Fitting a nanobody to a transglycosylase SLT domain protein

A leucine on one of the target's helices meets all three CDR loops of the starting nanobody, amid tyrosines and other greasy side chains. The target is a transglycosylase SLT domain-containing protein from the Bacteroidota/Chlorobiota group. Every structure and binding verdict here comes from computation, and nothing is measured.

Target sequence: MKKIIMLLYILAVTTQAGFCPNREKELIIVASEPIKPYQRLIYAVGMVESSLDTLAYNPVEKATGYFQVRPIRLKDFNDRTGKKYKLGDMYDYYKAEEVFLYYATLDLEKTAKAWNGSGYKTEKYWQKVKKYLQ

Starting nanobody: QVQLQESGGGLVQPGGSLRLSCAASGSISGFFFTGWYRQAPGKQRELVAAILIYGRTDYADSVKGRFTISRDNAKNTVYLQMNSLKPEDTAVYYCTASRLTRDLSYWGQGTQVTVSS

Backbone model:
Amino acid sequence: MKKIIMLLYILAVTTQAGFCPNREKELIIVASEPIKPYQRLIYAVGMVESSLDTLAYNPVEKATGYFQVRPIRLKDFNDRTGKKYKLGDMYDYYKAEEVFLYYATLDLEKTAKAWNGSGYKTEKYWQKVKKYLQ
Amino acid sequence: QVQLQESGGGLVQPGGSLRLSCAASGSISGFFFTGWYRQAPGKQRELVAAILIYGRTDYADSVKGRFTISRDNAKNTVYLQMNSLKPEDTAVYYCTASRLTRDLSYWGQGTQVTVSS
């Protein structure tokens, strides 16, 4: 009984993802901290903009896709990058994500506010986004 | 998968300069975040400089105007140019890289920078 339990414990410890006797485990100790906030921000912005709907469309503003990309934003992106995306391309999540991340900074609040625009309304937008960041 | 190796650290006098290099064993062009952290004895690791996938950069306030991060995707290398070094810049400097679609960051082993008379 004790020998079987001890053997199973040793096997479980040695097979856990966290047990790694080589350099790979040592190299990942601070895993995910730089990137997790951006993953959460992308979720939060998607909740505010489209309720995570990659097919969302606002006909008043022509805001398109998961991130609700507007024509003026897309034109600015195309002008700066040399890309030739059309508004309909913003239904493609990965193309829309590229547009969003192009404007990303290391400050999550600043990133969210810059996506909304400028001026005092960006604070209200940030408060909505913050509710989904937990 | 990808290994990061820092070089260029050492002992330098106040006001001096050093250039740190971080060589990756594979492509870094798809990494959303690449940057440098530092850790002084008895202190928490802190972000020094970062460069995002599309070239935007940012710096800790304590190093703005003195340090410059750059990336050469063809050489799979990230650089930190450190000018006007101060004793408070003394630390182990770590290179890191992260993909947006993974939970893991890659880290180098660190390079010691010592600023002392």

Numbering runs sequentially along each chain, not by an antibody scheme. Residues belong to the binder unless marked as the target's. Each variant is made from and compared with the template, the best design so far.

Problem 1. In CDR1, Phe32 rests on target Ile35, Tyr38 and Leu101. In CDR2, Leu52 meets target Thr105 and Leu106, while Arg56 grazes target residues 102 to 105. What does F32W+L52R+R56G do?

Solution. Predicted affinity falls, and no reliable complex emerges. A bulkier ring or a charge against nonpolar surface could be responsible, but the mutations cannot be separated.

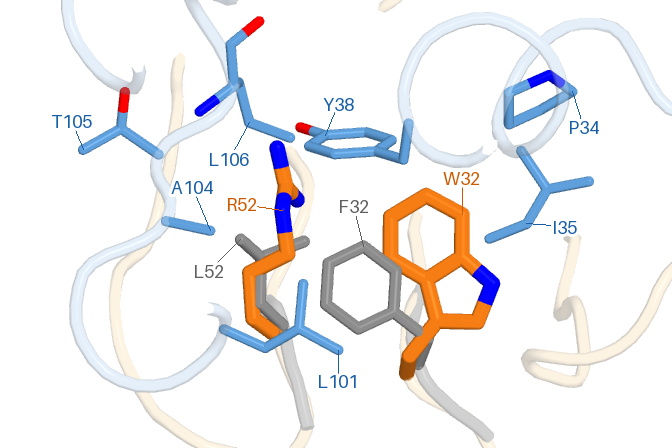
F32W and L52R near target Tyr38 and Leu106, laid onto the template's pose, with old side chains gray, new ones orange and target residues blue. The close-ups each come from a single predicted structure, whose polar contacts are dashed; the discussion ignores those that don't recur across predictions.

Problem 2. Phe33 in CDR1 covers target Pro34 and Leu106, Tyr54 in CDR2 lies on target Leu101 and Tyr102, and Arg99 in CDR3 brushes target Ile35. How does F33G+Y54H+R99Y fare?

Solution. It is predicted to bind far worse, with no trustworthy placement. Glycine and histidine both offer less nonpolar surface, a plausible cost here.

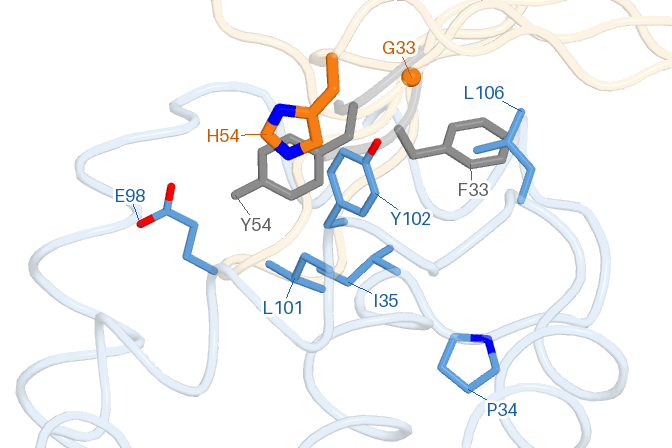
Y54H and F33G with target Pro34, Leu101 and Tyr102.

Problem 3. Ile53 in CDR2 has no lasting contact. In CDR3, Arg99 skims target Ile35, Asp103 target Gln39, and Ser105 target Ser32 to Pro34. What follows from I53L+R99T+D103G+S105T?

Solution. Predicted affinity rises, and this becomes the template. Thr105 settles on target Pro34 and Leu100 adds packing against target Gln39, although Phe33 leaves target Leu106. Threonine's extra methyl may suit the proline ring, but credit belongs to the set.

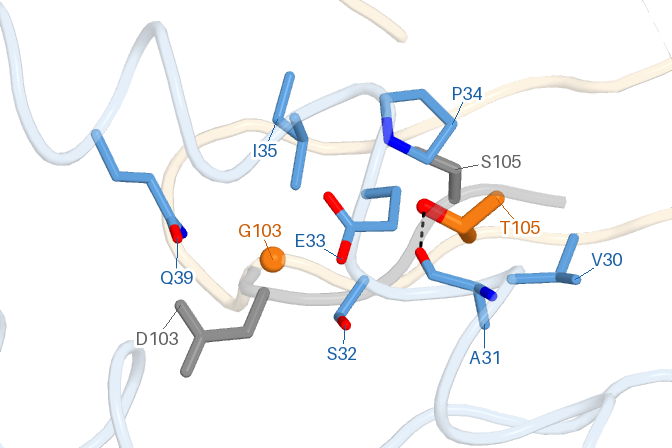
S105T and D103G with target Pro34, Ile35 and Gln39.

Problem 4. Leu52 contacts target Thr105 and Leu106, and Tyr54 target Leu101 and Tyr102. In CDR3, Thr101 touches target Tyr9 and makes a backbone hydrogen bond with it, while Leu104 has no regular partner. What about L52M+Y54L+T101S+L104I?

Solution. The calculation strongly disfavors it and finds no dependable pose. Losing the ring at 54 is one possible cause among several.

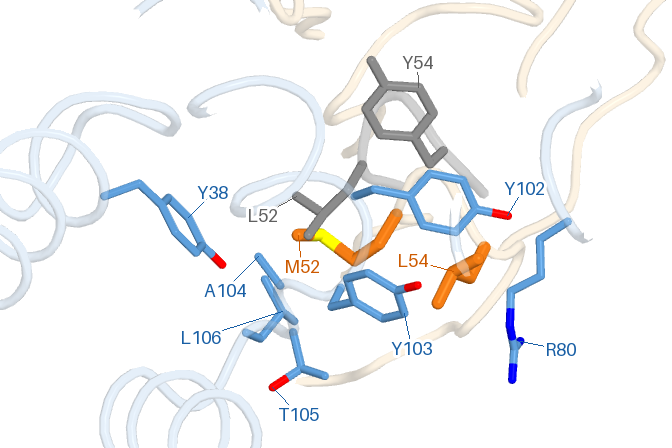
L52M and Y54L with target Tyr102, Thr105 and Leu106.

Problem 5. Phe32 lies against target Ile35, Tyr38, Leu101 and Ala104. Leu100 in CDR3 nestles among target Ile35, Tyr38, Gln39, Ile42 and Leu101, with backbone hydrogen bonds to target Tyr9 and Gln39. Leu104 stays clear. What is the effect of F32L+L100F+L104D?

Solution. The set is predicted to be very damaging, and docking is uncertain. Exchanging ring and branched chain keeps both positions greasy, so shape may matter, though the new aspartate could also contribute.

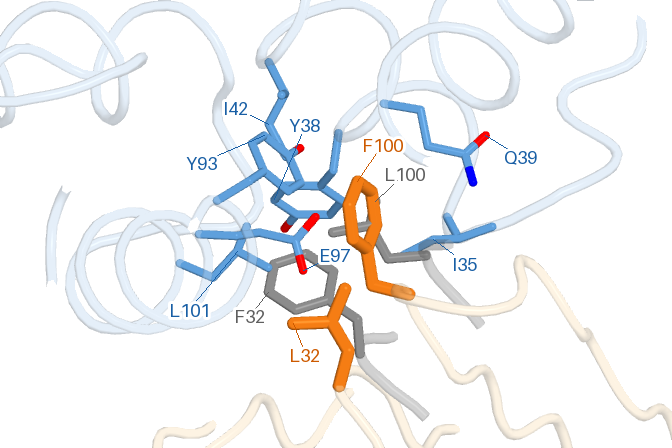
L100F and F32L with target Ile35, Tyr38, Ile42 and Leu101.

Problem 6. Thr101 engages target Tyr9, whereas Gly55 in CDR2 and Leu104 make no consistent contact. How does G55D+T101R+L104V compare?

Solution. It is predicted to bind better and takes over as template. Arg101 trades target Tyr9 for packing on target Tyr94 and a salt bridge to target Glu97, while Asp55 and Val104 remain uninvolved. The binder shifts, bringing Phe33 onto target Tyr38 and Leu106 and framework Tyr37 onto target Pro34, at the cost of some packing by Leu52, Tyr54 and Leu100. Arginine's reach and charge are a likely, unisolated, reason.

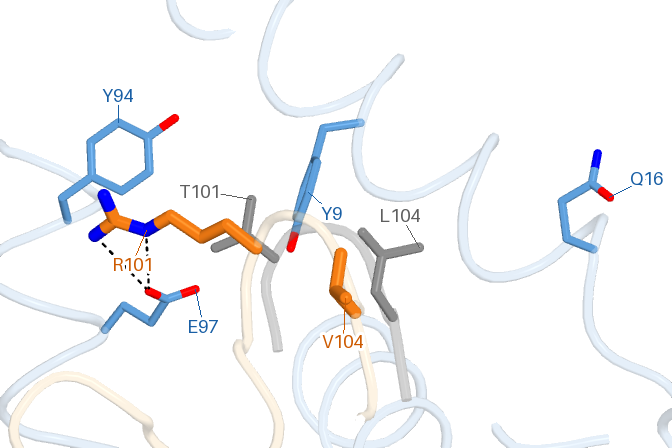
T101R and L104V with target Tyr9, Tyr94 and Glu97.

Problem 7. Leu52 now leans on target Thr105. What does L52Y do alone?

Solution. Predicted affinity falls steeply. The tyrosine reaches target Leu106 instead and the pose moves, parting Phe33 from target Tyr38, Leu53 from target Leu101 and Arg56 from target Tyr102. The ring seems too large to fit without displacing its neighbors.

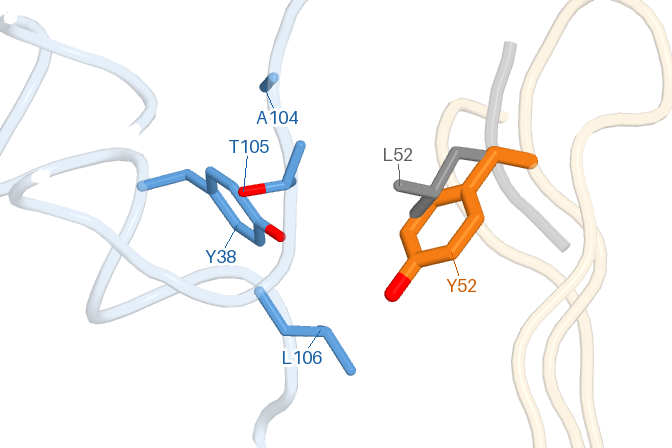
L52Y with target Thr105 and Leu106.

Problem 8. Arg101 lies along target Tyr94 and pairs with target Glu97. What happens with R101M?

Solution. This variant is predicted to bind worse. Methionine keeps the tyrosine contact but cannot form the salt bridge, and Leu52 slips off target Thr105. Arginine's charged tip therefore appears to add something that a long greasy chain lacks.

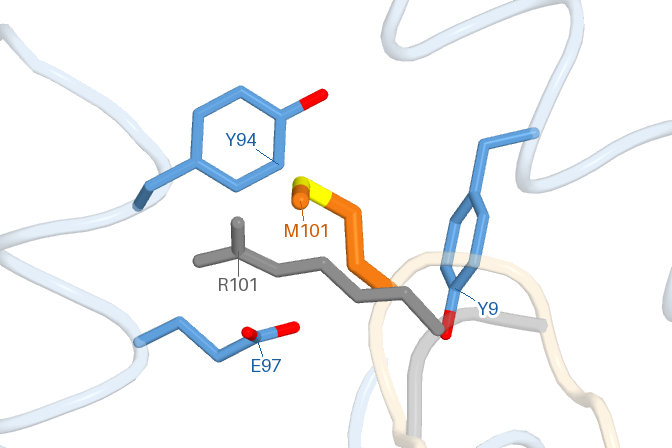
R101M with target Tyr9, Tyr94 and Glu97.

Problem 9. Ser98 in CDR3 sits against target Ile35. How is S98K received?

Solution. It is heavily disfavored by the calculation, which cannot place the binder convincingly. A long, charged chain probably finds neither room nor a partner beside the isoleucine.

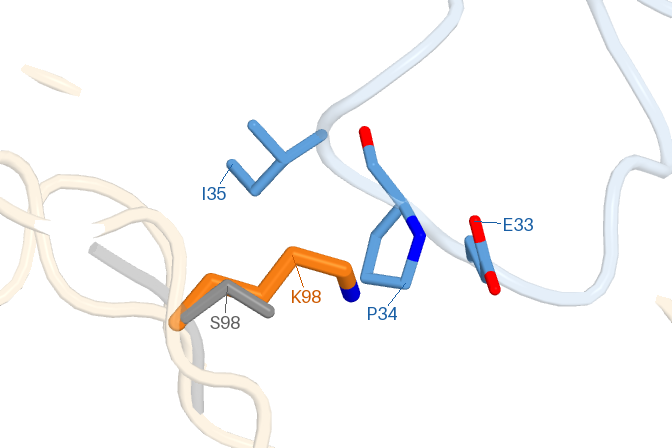
S98K laid onto the template's pose, beside target Pro34 and Ile35.

Problem 10. Phe33 spans target Pro34, Tyr38 and Leu106, Leu53 touches target Leu101, and Arg101 holds target Tyr94 and Glu97. What comes of F33W+L53F+R101M?

Solution. Predicted affinity drops sharply, and the pose is unresolved. R101M alone costs less, so the enlarged side chains at 33 and 53 probably add crowding.

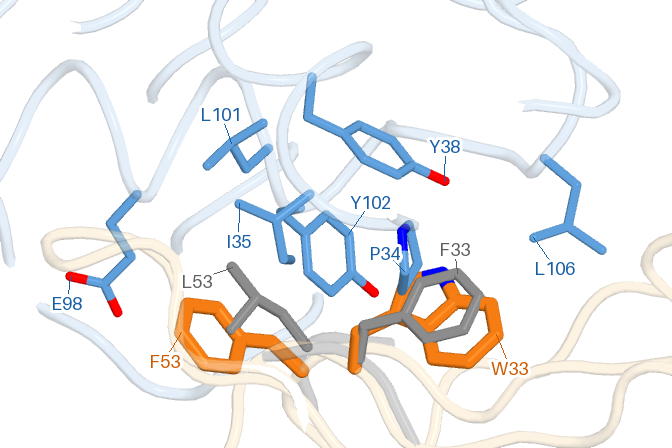
F33W and L53F laid onto the template's pose, near target Pro34, Tyr38 and Leu101.

Problem 11. With Phe33 still on target Pro34, Tyr38 and Leu106, what does F33L do?

Solution. The mutation is predicted to be advantageous and enters the template. Leucine keeps target Pro34 and Tyr38 but gives up target Leu106. Contacts alone do not explain the gain, though a smaller hydrophobic group may sit more comfortably.

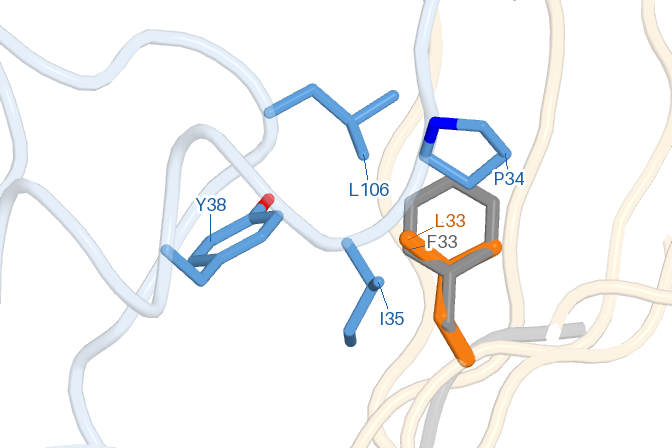
F33L with target Pro34, Tyr38 and Leu106.

Problem 12. In this template Arg101 packs against target Tyr9 and Tyr94, without a steady salt bridge. Thr99 just reaches target Ile35, and Arg102 target Gln16. How does T99S+R101T+R102K perform?

Solution. The calculation disfavors it. Thr101 and Lys102 hold nothing steadily, Phe32 loses target Ile35, and Leu100 loses target Glu97 and its backbone hydrogen bond to target Gln39. Threonine is probably too short to reach the tyrosines in this pose.

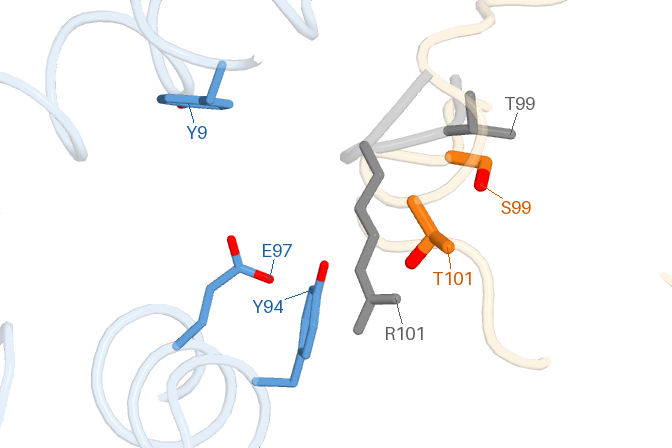
R101T and T99S with target Tyr9, Tyr94 and Glu97.

Problem 13. Phe32 covers target Ile35, Tyr38 and Leu101, Leu52 meets target Thr105, and Leu53 meets target Leu101. What results from F32A+L52D+L53F?

Solution. The variant is predicted to bind much worse and has no credible pose. Alanine would leave a hydrophobic gap and aspartate would put charge where leucine sat, but neither is tested alone.

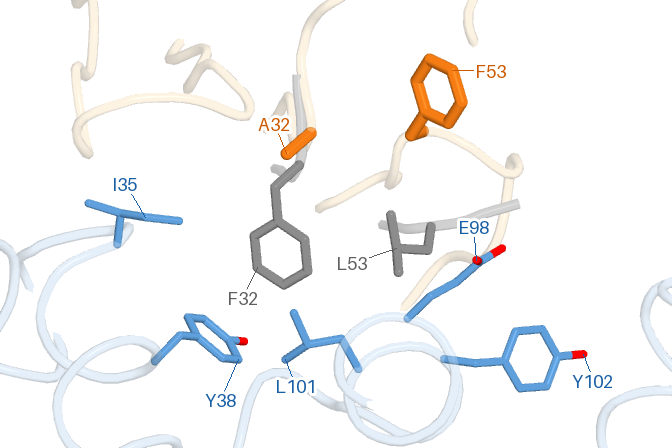
L53F and F32A laid onto the template's pose, near target Ile35, Tyr38 and Leu101.

Problem 14. F32Y adds a hydroxyl to the ring that lies on target Ile35, Tyr38 and Leu101. What is its effect?

Solution. Predicted affinity falls a long way. Tyr32 keeps target Leu101 and hydrogen-bonds to the backbone of target Pro37, but leaves the other two partners. The binder slides, so Leu33 and Tyr37 lose target Pro34 and Tyr54 loses target Glu98. Fresh contacts with target Pro37 do not compensate. Satisfying the hydroxyl apparently pulls the ring from its nonpolar seat.

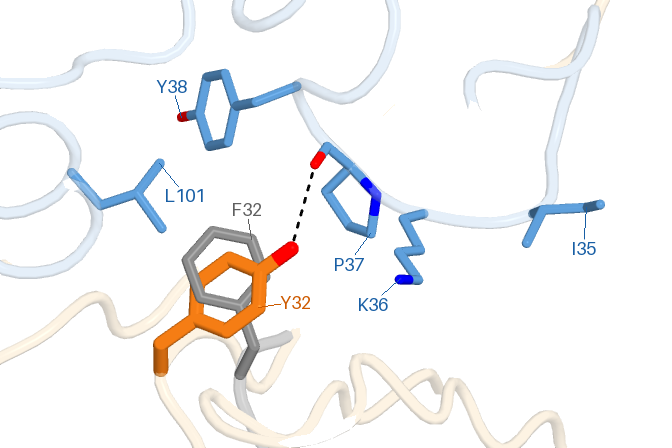
F32Y with target Ile35, Pro37, Tyr38 and Leu101.

Problem 15. Leu53 rests on target Leu101 and Ser98 on target Ile35. Arg102 brushes target Gln16, and Gly103 target Ile35 and Gln39. How does L53N+S98G+R102Y+G103A turn out?

Solution. It is predicted to be damaging. Asn53 and Gly98 only graze their former partners, Tyr102 and Ala103 add little, and Phe32 loses target Ile35. Arg56 and Leu100 gain some contacts, but thinner packing on the target's leucine and isoleucine may outweigh them.

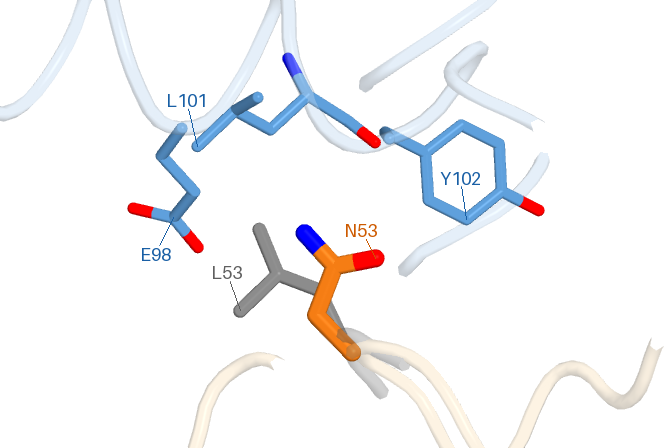
L53N with target Glu98, Leu101 and Tyr102.

Problem 16. Leu33 contacts target Pro34 and Tyr38, Ser98 contacts target Ile35, and Gly103 lies lightly by target Ile35 and Gln39. What does L33T+S98T+G103L bring?

Solution. Much weaker binding is predicted. In a shifted pose, Thr33 moves to target Leu106, Thr98 to target Tyr38, and Leu103 onto target Tyr38 and Leu101. Phe32 loses target Ile35 and Tyr37 loses target Pro34. Added bulk in CDR3 may be levering the binder aside.

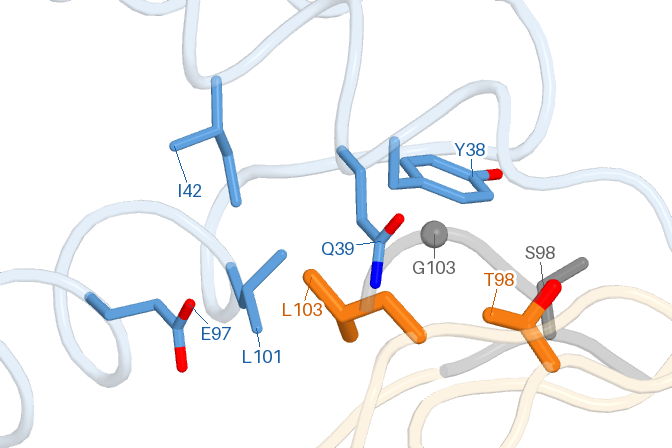
G103L and S98T with target Tyr38 and Leu101, the template laid onto the new pose.

Problem 17. Phe32 sits on target Ile35, Tyr38 and Leu101, and Arg101 on target Tyr9 and Tyr94. Arg56 lies against target Tyr102 and Tyr103 and hydrogen-bonds to the backbone of target Tyr102 and Ala104. What about F32Y+R56Q+R101L?

Solution. The calculation strongly disfavors the combination and settles on no firm pose. F32Y alone could account for this, so little is learned about the two arginines.

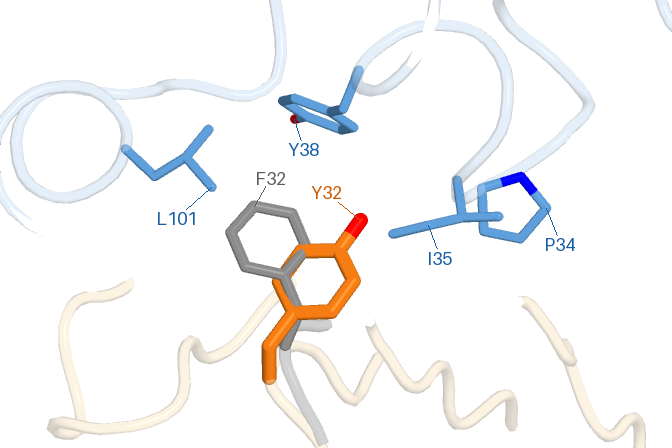
F32Y laid onto the template's pose, near target Ile35, Tyr38 and Leu101.

Problem 18. Asp58 in CDR2 touches target Thr105 and Leu106 and hydrogen-bonds to the latter's backbone. Thr99 skims target Ile35. Leu100 packs against target Ile35, Glu97 and Leu101, with a backbone hydrogen bond to target Gln39. How does D58S+T99R+L100R fare?

Solution. Predicted affinity falls. Ser58 preserves the aspartate's contacts and Arg99 stays marginal. Arg100 gains a salt bridge to target Glu97 but loses target Ile35 and the bond to target Gln39, which suggests that an ion pair does not replace leucine's fit.

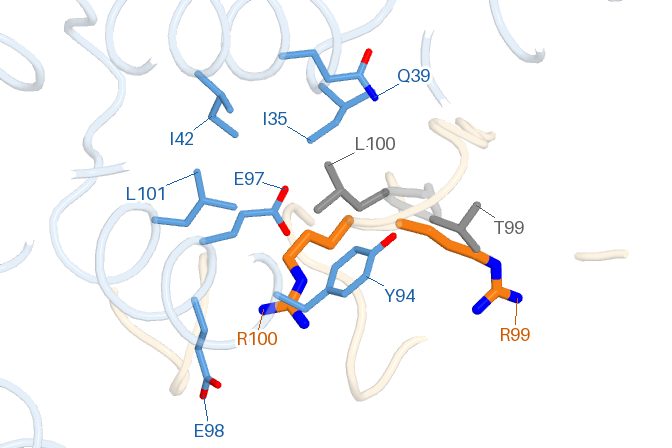
L100R and T99R with target Ile35, Gln39, Glu97 and Leu101.

The best design is the template from Problem 11, carrying F33L+I53L+G55D+R99T+T101R+D103G+L104V+S105T. It is predicted to bind far better than the start, with a confidently modelled interface.

Final nanobody: QVQLQESGGGLVQPGGSLRLSCAASGSISGFFLTGWYRQAPGKQRELVAAILLYDRTDYADSVKGRFTISRDNAKNTVYLQMNSLKPEDTAVYYCTASTLRRGVTYWGQGTQVTVSS

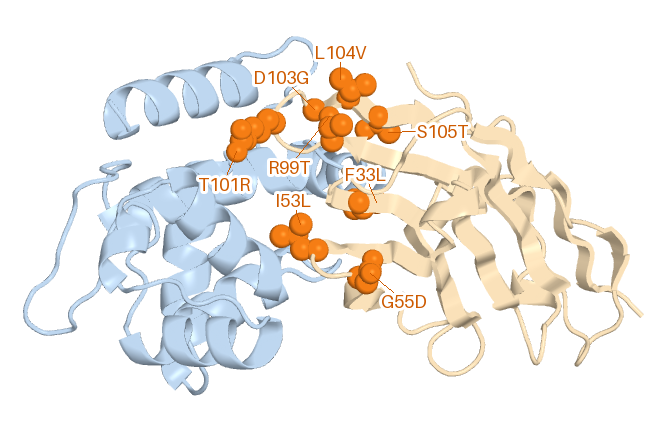
The final complex, target pale blue and binder pale orange, with side chains that differ from the start as orange spheres.

The predictions favor a closely fitted hydrophobic center on target Pro34, Ile35, Tyr38 and Leu101. Single mutations support phenylalanine over tyrosine at 32, leucine over phenylalanine at 33, leucine over tyrosine at 52, serine over lysine at 98, and arginine over methionine at 101, beside target Tyr94 and Glu97.

Evidence from combined mutations is less direct. It points to leucines at 53 and 100 against target Leu101, and threonine at 105 on target Pro34, which framework Tyr37 and Trp107 also touch. At the rim, Tyr54 stacks among target Phe77, Thr81, Lys83 and Tyr102 and hydrogen-bonds to target Glu98, while Arg56 and Asp58 bond to the target's backbone between Tyr102 and Leu106.

The calculations argue against extra bulk or charge in the center, against stripping away its nonpolar side chains, and against new polar bonds that come at the expense of existing packing.